The binder covers a largely helical, highly charged surface of a stress-response A/B barrel domain-containing protein from Neocallimastigaceae, and reaches onto a neighboring strand. All structures here are predicted, and every verdict on binding is calculated from them rather than measured.

Target: MAILHTIIFKAKADVKQEEVEKVLKALGDLGKVIPNLSNYKCGTNFSDRSKGFTHSFQVEVPDKDALQVYQVHPEHVRVRDTMLKPIAEDLLCIDYEF

Starting antibody Fv: VH: EVQLVESGGGLVQPGGSLRLSCAASGFSISKDSIHWVRQAPGKGLEWIGEIDPFFNYKNVHEKFKDRFTISVDKAKNSAYLQMNSLRAEDTAVYYCTRLNYDGPSYGALDVWGQGTLVTVSS VL: DIQLTQSPSSLSASVGDRVTITCRASESVDFAGYVYLQWYQQKPGKAPKLLIYANGNLQSGVPSRFSGSGSGTDFTLTISSLQPEDFATYYCQQSYTGYTFGQGTKLEIK

Modelled complex:
């Protein structure tokens, strides 16, 4: 069963949209170096039912082993820690099989 | 002032278990990553693992993952290292340390506790 | 794991000497202009202390006689004028793929 890995985050109020877009692009570019990632999507939220959350991204992986490879991959960890964390005030992760 | 203080070390028999504590002050553990590093007598530094409560992420080196577990209690601003099935070679000083999240210094372990000694002896 | 090999394993030097310690990584730890290599000082009975982060950046409170240089797989810690308080063991550490430390270099002061 494939897995959809989804992140919903709240960008810090003082962070410009341009800077968030650079982070979202870097997360998508991980597909060039991490195996078995597919169907990356990201966007800026326009719903008023989001409790202040501002952005989301998602990616598909074929199974839980591939998800683990992604989660601990050095390139992912670097982007997560040096790019995403500094611009995010809060974050939720939802993973499910489909 | 930013500090980490380890506790819970002591003498334990082979096959035993021990839980080490790492109390943080001067910063919130809920937003930073805590790492565990050990040093056997007369030997070098060995990385054990990390926990990042912001991402709900743990990573323990393959060498230890079957026996060692890292956890956090945000309310107590503390991290823990649970060590099971201890062996003589686990005798070491155990440090907790903080990962620096400032962009230019990423990957640097900038705050260290004083260490706590674990002795595994028959 | 990326292995780090330090040279020399130990050395003795006099106050005022220029000291050089090398660290060689089994794989590059230099990516896109960012270097994932740190240096630590550890005195007997004490925790390690961060000296240098990202190759050439001095941690706050560390004397300017300490410097780091290198790229790719080859890195150097230099102490430009050795002081009595510099007696210690020095470790390099990489954070590009996981976290690993060099075996250490013990510096004795004559």
């Amino acid at each position: 069963m494939a897995i959809l890995h989804t992140i919903i985050f709240k960008a810090k109020a003082d962070v410009k949209q341009e800077e968030v877009e650079k982070v979202l692009k870097a997360l998508g570019d991980l597909g060039k170096v991490i195996p078995n990632l597919s169907n990356y999507k990201c966007g800026t939220n326009f719903s008023d039912r989001s409790k202040g959350f501002t952005h989301s991204f998602q990616v598909e992986v074929p199974d839980k082993d591939a998800l683990q490879v992604y989660q601990v991959h050095p390139e992912h960890v670097r982007v997560r820690d040096t790019m995403l964390k500094p611009i995010a005030e809060d974050l939720l992760c939802i993973d499910y099989e489909f | 002032e930013v500090q980490l203080v380890e506790s819970g070390g002591g003498l334990v028999q082979p096959g035993g278990s021990l839980r080490l504590s790492c109390a943080a002050s001067g910063f919130s553990i809920s937003k930073d990553s805590i790492h565990w590093v050990r040093q056997a007598p007369g030997k070098g530094l060995e990385w054990i693992g990390e926990i990042d409560p912001f991402f709900n992420y743990k990573n323990v080196h393959e060498k230890f993952k079957d026996r060692f577990t890292i956890s956090v209690d945000k309310a107590k601003n503390s991290a823990y290292l649970q060590m099971n099935s201890l062996r003589a070679e686990d005798t070491a000083v155990y440090y907790c340390t903080r990962l620096n999240y400032d962009g230019p210094s990423y990957g640097a372990l900038d705050v260290w506790g004083q260490g706590t000694l674990v002795t595994v002896s028959s | 794991d990326i292995q780090l090999t330090q040279s020399p394993s130990s050395l003795s030097a006099s106050v005022g000497d220029r000291v050089t310690i090398t660290c060689r990584a089994s794989e590059s730890v230099d990516f896109a202009g960012y270097v994932y290599l740190q240096w630590y000082q550890q005195k007997p009975g004490k925790a390690p202390k961060l000296l240098i982060y990202a190759n050439g950046n001095l941690q706050s409170g560390v004397p300017s006689r300490f410097s780091g240089s290198g790229s790719g797989t080859d890195f150097t810690l230099t102490i430009s004028s050795l002081q009595p308080e510099d007696f210690a063991t020095y470790y390099c550490q990489q954070s590009y793929t996981g976290y690993t430390f060099g075996q250490g270099t013990k510096l004795e002061i004559k």

Numbering is sequential along each chain, and antibody residues are marked heavy or light. Initially, heavy F54 and F55 in CDR-H2 lie against target K85 and L91, while heavy D52 forms a salt bridge with that lysine. In CDR-H3, heavy Y101 and Y106 meet target D81. Each design is made from, and compared with, the best so far, called the parent sequence.

## Design 1

Problem: What does heavy F55V do to binding?

Solution: It is predicted to bind worse. Heavy F55 rests on target R80, K85 and L91, whereas the valine design cannot be placed reliably. Valine may be too short to span these residues.

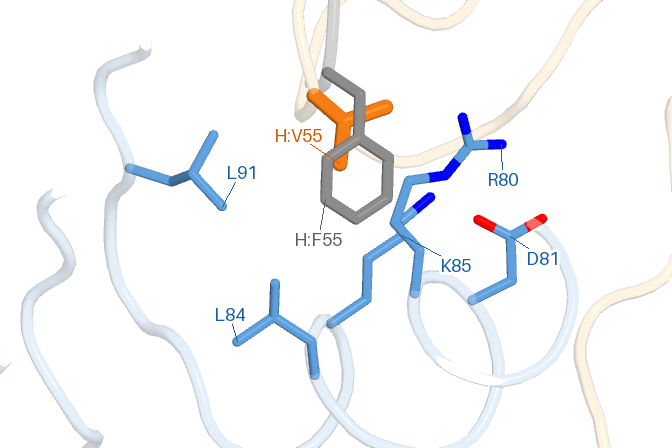
Heavy F55V is shown with the old side chain gray, the new one orange, and target R80, K85 and L91 blue. Here and below, any dashes link polar atoms that lie close in one sampled model; the discussion ignores those that don't recur across predictions.

## Design 2

Problem: Does removing a hydroxyl through heavy Y57F matter?

Solution: The calculation favors it, and it becomes the parent sequence. Either ring only grazes target Q71, V72 and R80, and heavy K31 now approaches the like-charged target K12. These contacts do not explain the gain.

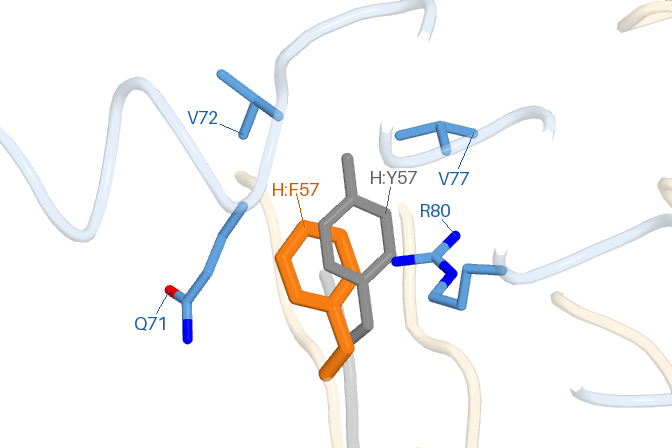
Heavy Y57F appears with target Q71, V72 and R80.

## Design 3

Problem: How do heavy L99N and light F31M fare together?

Solution: Predicted binding is about unchanged, so the parent sequence stays. Light M31 keeps the ring's contact with target E75 but loses V33, and heavy N99 gives up a marginal contact with target D81. Neither loss appears important in this pairing.

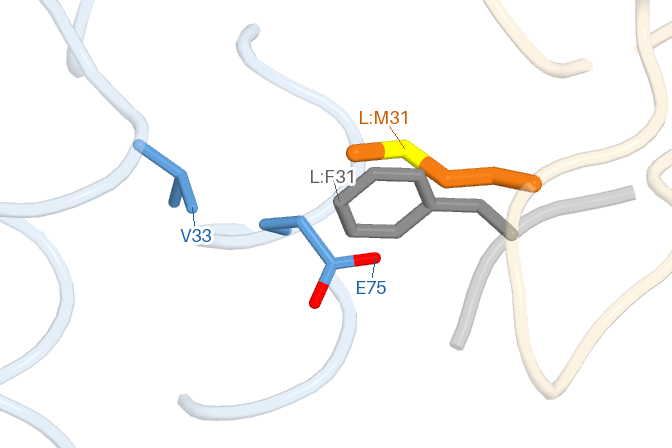
Light F31M is drawn with target V33 and E75.

## Design 4

Problem: What follows from heavy F54N?

Solution: The design is predicted to bind far worse. Heavy F54 lies across target K85, A88, E89, D90 and L91. Small, polar asparagine probably cannot replace that broad face, and no dependable pose emerges.

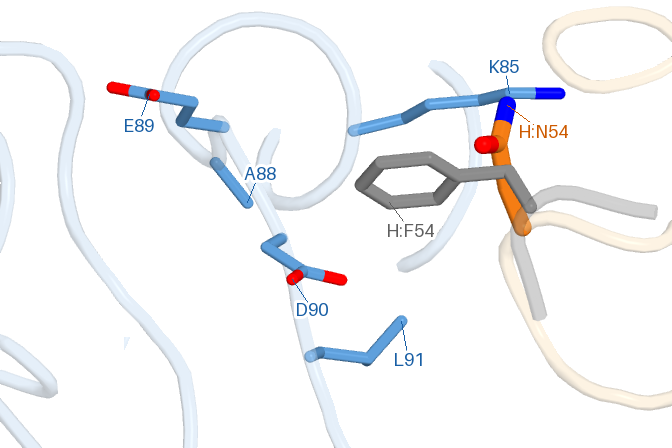
Heavy F54N is laid onto the parent's pose near target K85, A88 and L91.

## Design 5

Problem: What happens with heavy F57Q plus heavy Y101E?

Solution: The pair is strongly disfavored by the calculation, and its placement is uncertain. Heavy Y101 sits against target D81, which could repel a glutamate. The ring at heavy 57 also disappears, so neither mutation can be blamed alone.

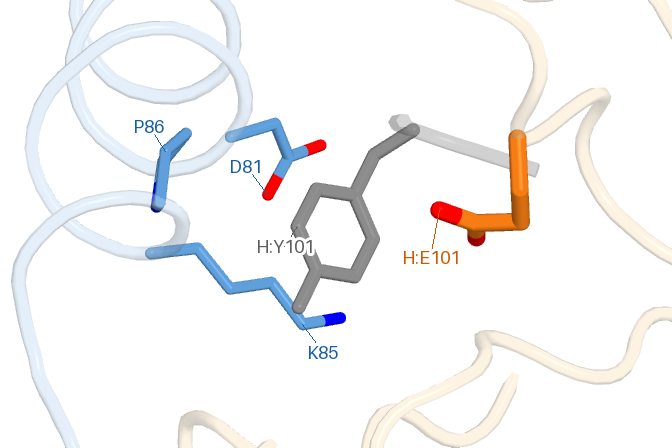
Heavy Y101E is overlaid on the parent's pose with target D81, K85 and P86.

## Design 6

Problem: How does the added hydroxyl of heavy F54Y affect the design?

Solution: Predicted binding is far worse. The phenylalanine's fit between target K85 and L91 gives way to an unreliable pose. An aromatic ring is evidently not enough, perhaps because the hydroxyl lacks room or a hydrogen-bond partner.

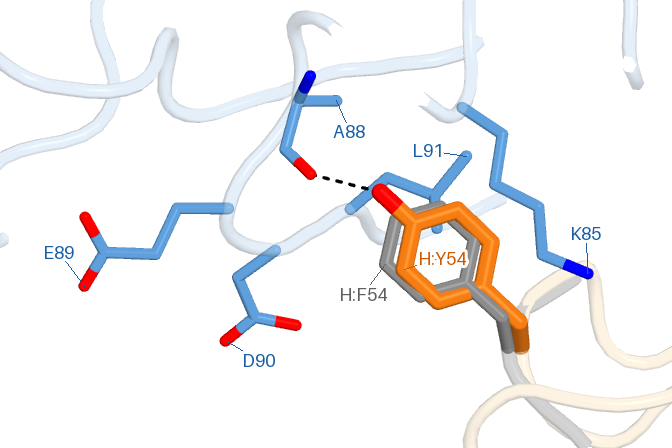
Heavy F54Y appears with target K85, A88, E89, D90 and L91.

## Design 7

Problem: What is the effect of heavy F55L with heavy L99V?

Solution: This design is predicted to bind worse. Heavy L55 still reaches target R80, K85 and L91, while heavy V99 loses a faint contact with target D81. Leucine may fill the site less fully than a ring, though the two effects are not separated.

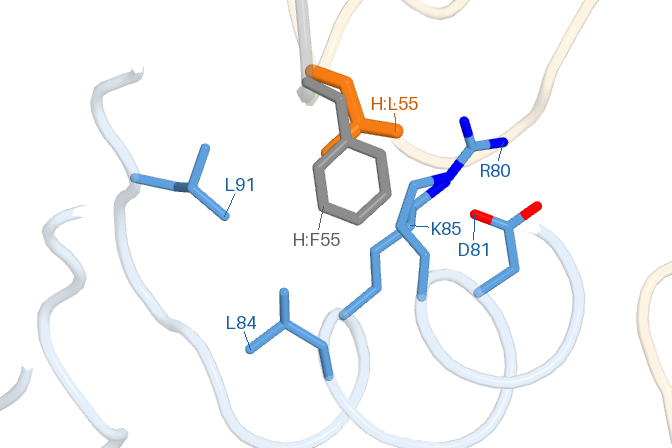
Heavy F55L is shown with target R80, K85 and L91.

## Design 8

Problem: How does the calculation treat heavy S33D plus heavy L99S?

Solution: It strongly disfavors them and finds no trustworthy pose. Heavy S33 has no stable target contact and heavy L99 only brushes target D81, so lost contacts explain little. Added negative charge near that aspartate, or altered loop support, might be responsible.

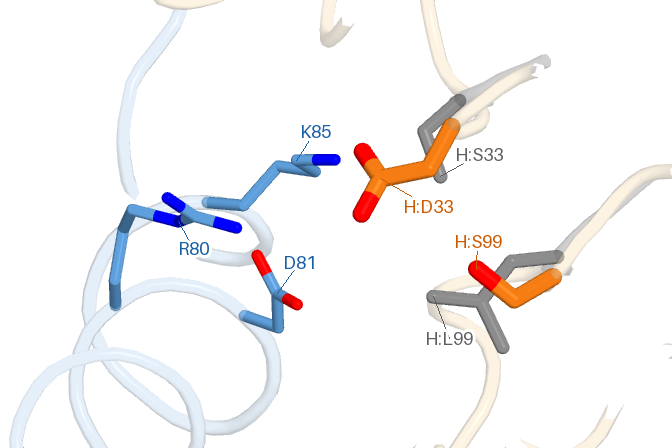
Heavy S33D and L99S appear with target R80, D81 and K85.

## Design 9

Problem: What comes of pairing heavy F55R with heavy Y101E?

Solution: The pair is predicted to bind far worse, and its position is unresolved. Arginine replaces a ring beside target R80 and K85, and glutamate replaces one beside target D81. Either could trade packing for repulsion.

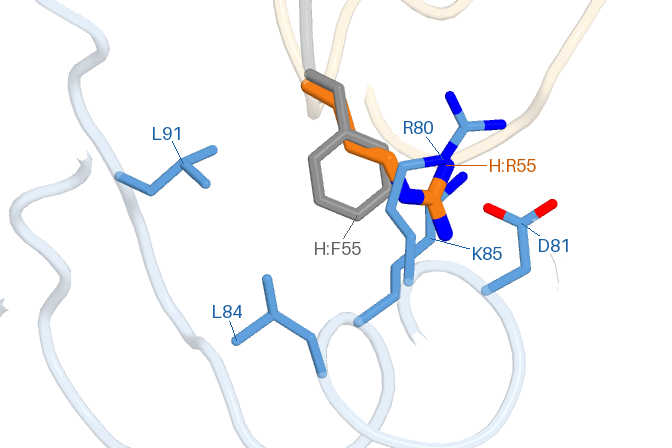
Heavy F55R is laid onto the parent's pose near target R80, K85 and L91.

## Design 10

Problem: How does a negative charge, heavy F55D, fare?

Solution: It is strongly disfavored by the calculation. Although target R80 and K85 offer positive partners, no reliable complex results. Heavy F55 probably uses their hydrocarbon stems, together with target L91, as a nonpolar surface.

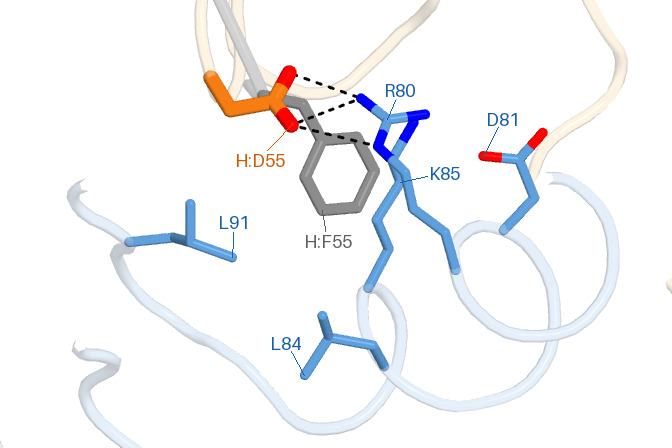
Heavy F55D is drawn with target R80, K85 and L91.

## Design 11

Problem: What do heavy Y101E and light Y96Q do together?

Solution: Predicted binding worsens. Heavy E101 loses the packing against target D81, and light Q96 only skims target P74, where the tyrosine rests. New contacts elsewhere, including a hydrogen bond from heavy N59 to target Q68, apparently fail to compensate.

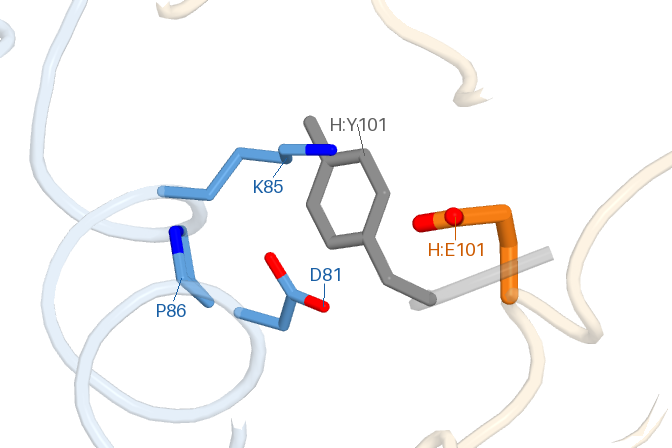
Heavy Y101E appears with target D81, K85 and P86.

## Design 12

Problem: What results from exchanging rings through heavy F57H and light F31Y?

Solution: The design is predicted to bind far worse and cannot be positioned with confidence. In the parent sequence, light F31 touches target V33 and E75, and heavy F57 grazes the target. Greater polarity may be costly at either site.

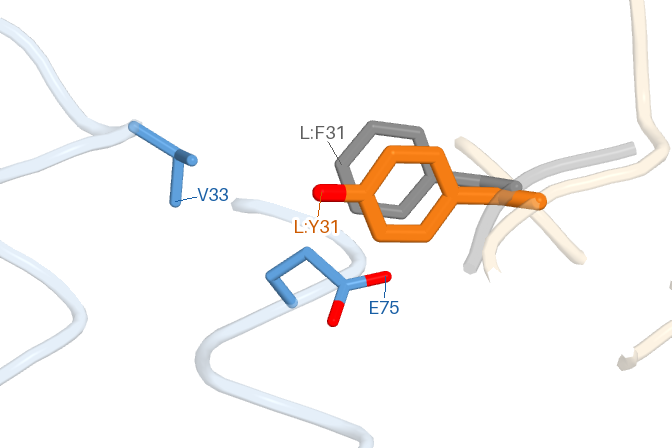
Light F31Y is overlaid on the parent's pose with target V33 and E75.

## Design 13

Problem: What does heavy P104D, in CDR-H3, change?

Solution: It is predicted to bind better and joins the parent sequence. Neither proline nor aspartate holds a stable target contact, but light Y36 now packs against and hydrogen-bonds to target R78. The benefit may be indirect, through loop shape.

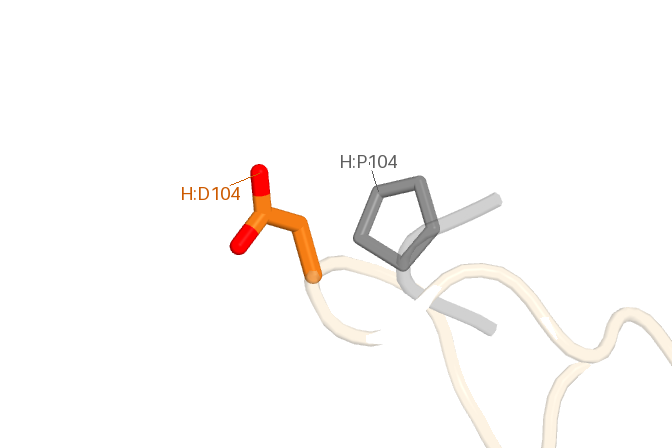
Heavy P104D is shown with the old binder laid onto the new pose and no target residue close enough to draw.

## Design 14

Problem: How does light Y96D, in CDR-L3, compare?

Solution: The calculation disfavors it. Aspartate gains a salt bridge to target R78, but the tyrosine's contact with target P74 goes, as does the packing of light Y36 on that arginine. The charge pair seems worth less than the lost packing.

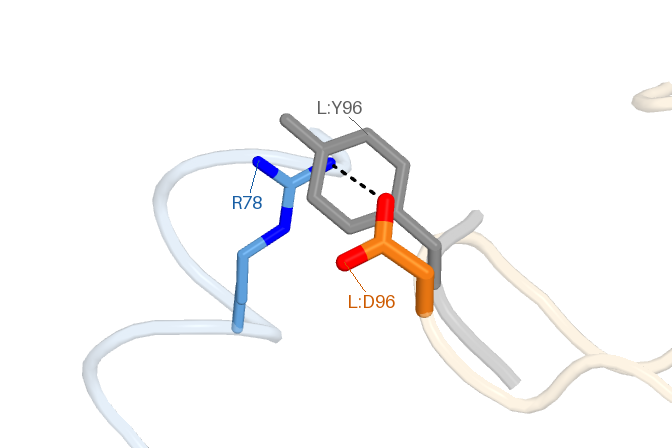
Light Y96D appears with target R78, the old binder laid onto the new pose.

## Design 15

Problem: What does heavy F54N do now that heavy D104 is present?

Solution: Again it is predicted to bind far worse, with no dependable pose. The CDR-H3 change apparently cannot make up for removing the ring that spans target K85 to L91.

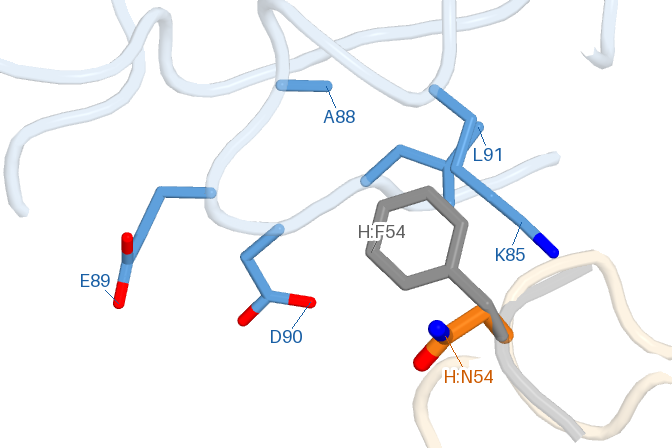
Heavy F54N is laid onto the parent's pose with target K85, A88 and L91.

## Design 16

Problem: Heavy K31R and heavy D32E both preserve charge. How do they fare?

Solution: They are favored by the calculation, and both enter the parent sequence. Heavy R31 keeps the lysine's hydrogen bonds to target K85 and A88 and adds bonding to the K85 backbone, despite the nearby positive target K12. Heavy E32, like the aspartate, hardly meets target K85. Arginine's extra donors are a plausible cause, but it is not tested alone.

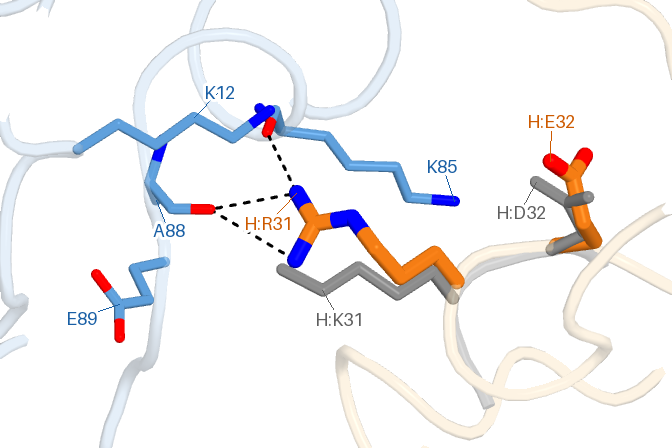
Heavy K31R and D32E are drawn with target K12, K85 and A88.

## Design 17

Problem: What happens with heavy N100V plus light Y34R?

Solution: The pair is predicted to bind better and is kept. Light R34 retains the tyrosine's packing on target R78, despite their like charges, and adds a salt bridge to target E75. Heavy 100 has no lasting target contact before or after. Elsewhere, heavy F57 settles on target Q71, heavy Y101 trades target K85 for V77 and R78, and heavy Y106 loses its R78 packing and D81 hydrogen bond. The salt bridge, the rearrangement or both may contribute.

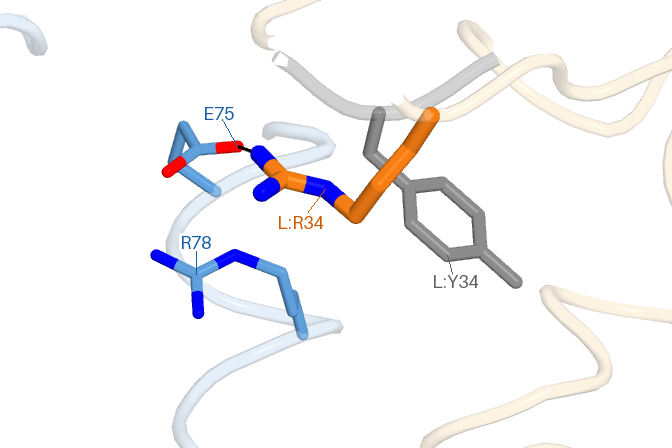
Light Y34R appears with target E75 and R78.

## What the target wants

Design 17 is the best overall and is predicted to bind far better than the start. It carries heavy K31R, D32E, Y57F, N100V and P104D, plus light Y34R.

Final sequence: VH: EVQLVESGGGLVQPGGSLRLSCAASGFSISRESIHWVRQAPGKGLEWIGEIDPFFNFKNVHEKFKDRFTISVDKAKNSAYLQMNSLRAEDTAVYYCTRLVYDGDSYGALDVWGQGTLVTVSS VL: DIQLTQSPSSLSASVGDRVTITCRASESVDFAGRVYLQWYQQKPGKAPKLLIYANGNLQSGVPSRFSGSGSGTDFTLTISSLQPEDFATYYCQQSYTGYTFGQGTKLEIK

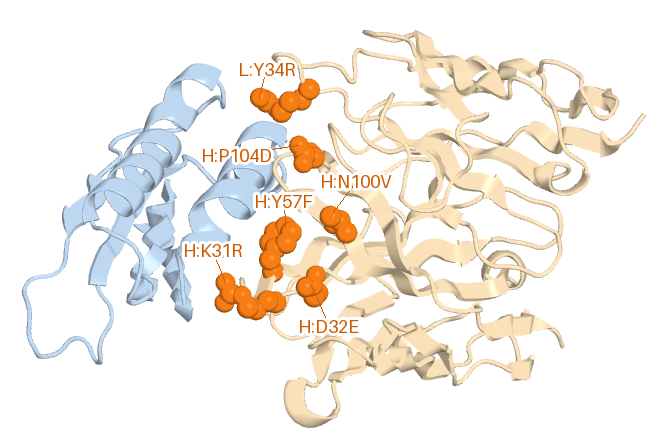
The final complex shows the target pale blue, the binder pale orange and the mutated side chains as orange spheres.

Above all, the predictions favor phenylalanines at heavy 54 and 55, covering the surface around target K85 and L91. Around that core, the favored design has hydrogen-bond donors at heavy R31, an acid at heavy D52 for target K85, and a base at light R34 for target E75. It keeps tyrosines at heavy 101, against the helix bearing target D81, and at light 96, against target P74. Evidence for heavy 31, heavy 101 and light 34 comes only from paired mutations, and heavy 52 is never varied. Heavy F57 and D104 are each favored despite little direct contact when introduced.

The calculations argue against smaller, polar or charged replacements for the core rings, and even against a hydroxyl at heavy 54. Charged as this surface is, they disfavor giving up a well-packed ring simply to offer it an opposite charge.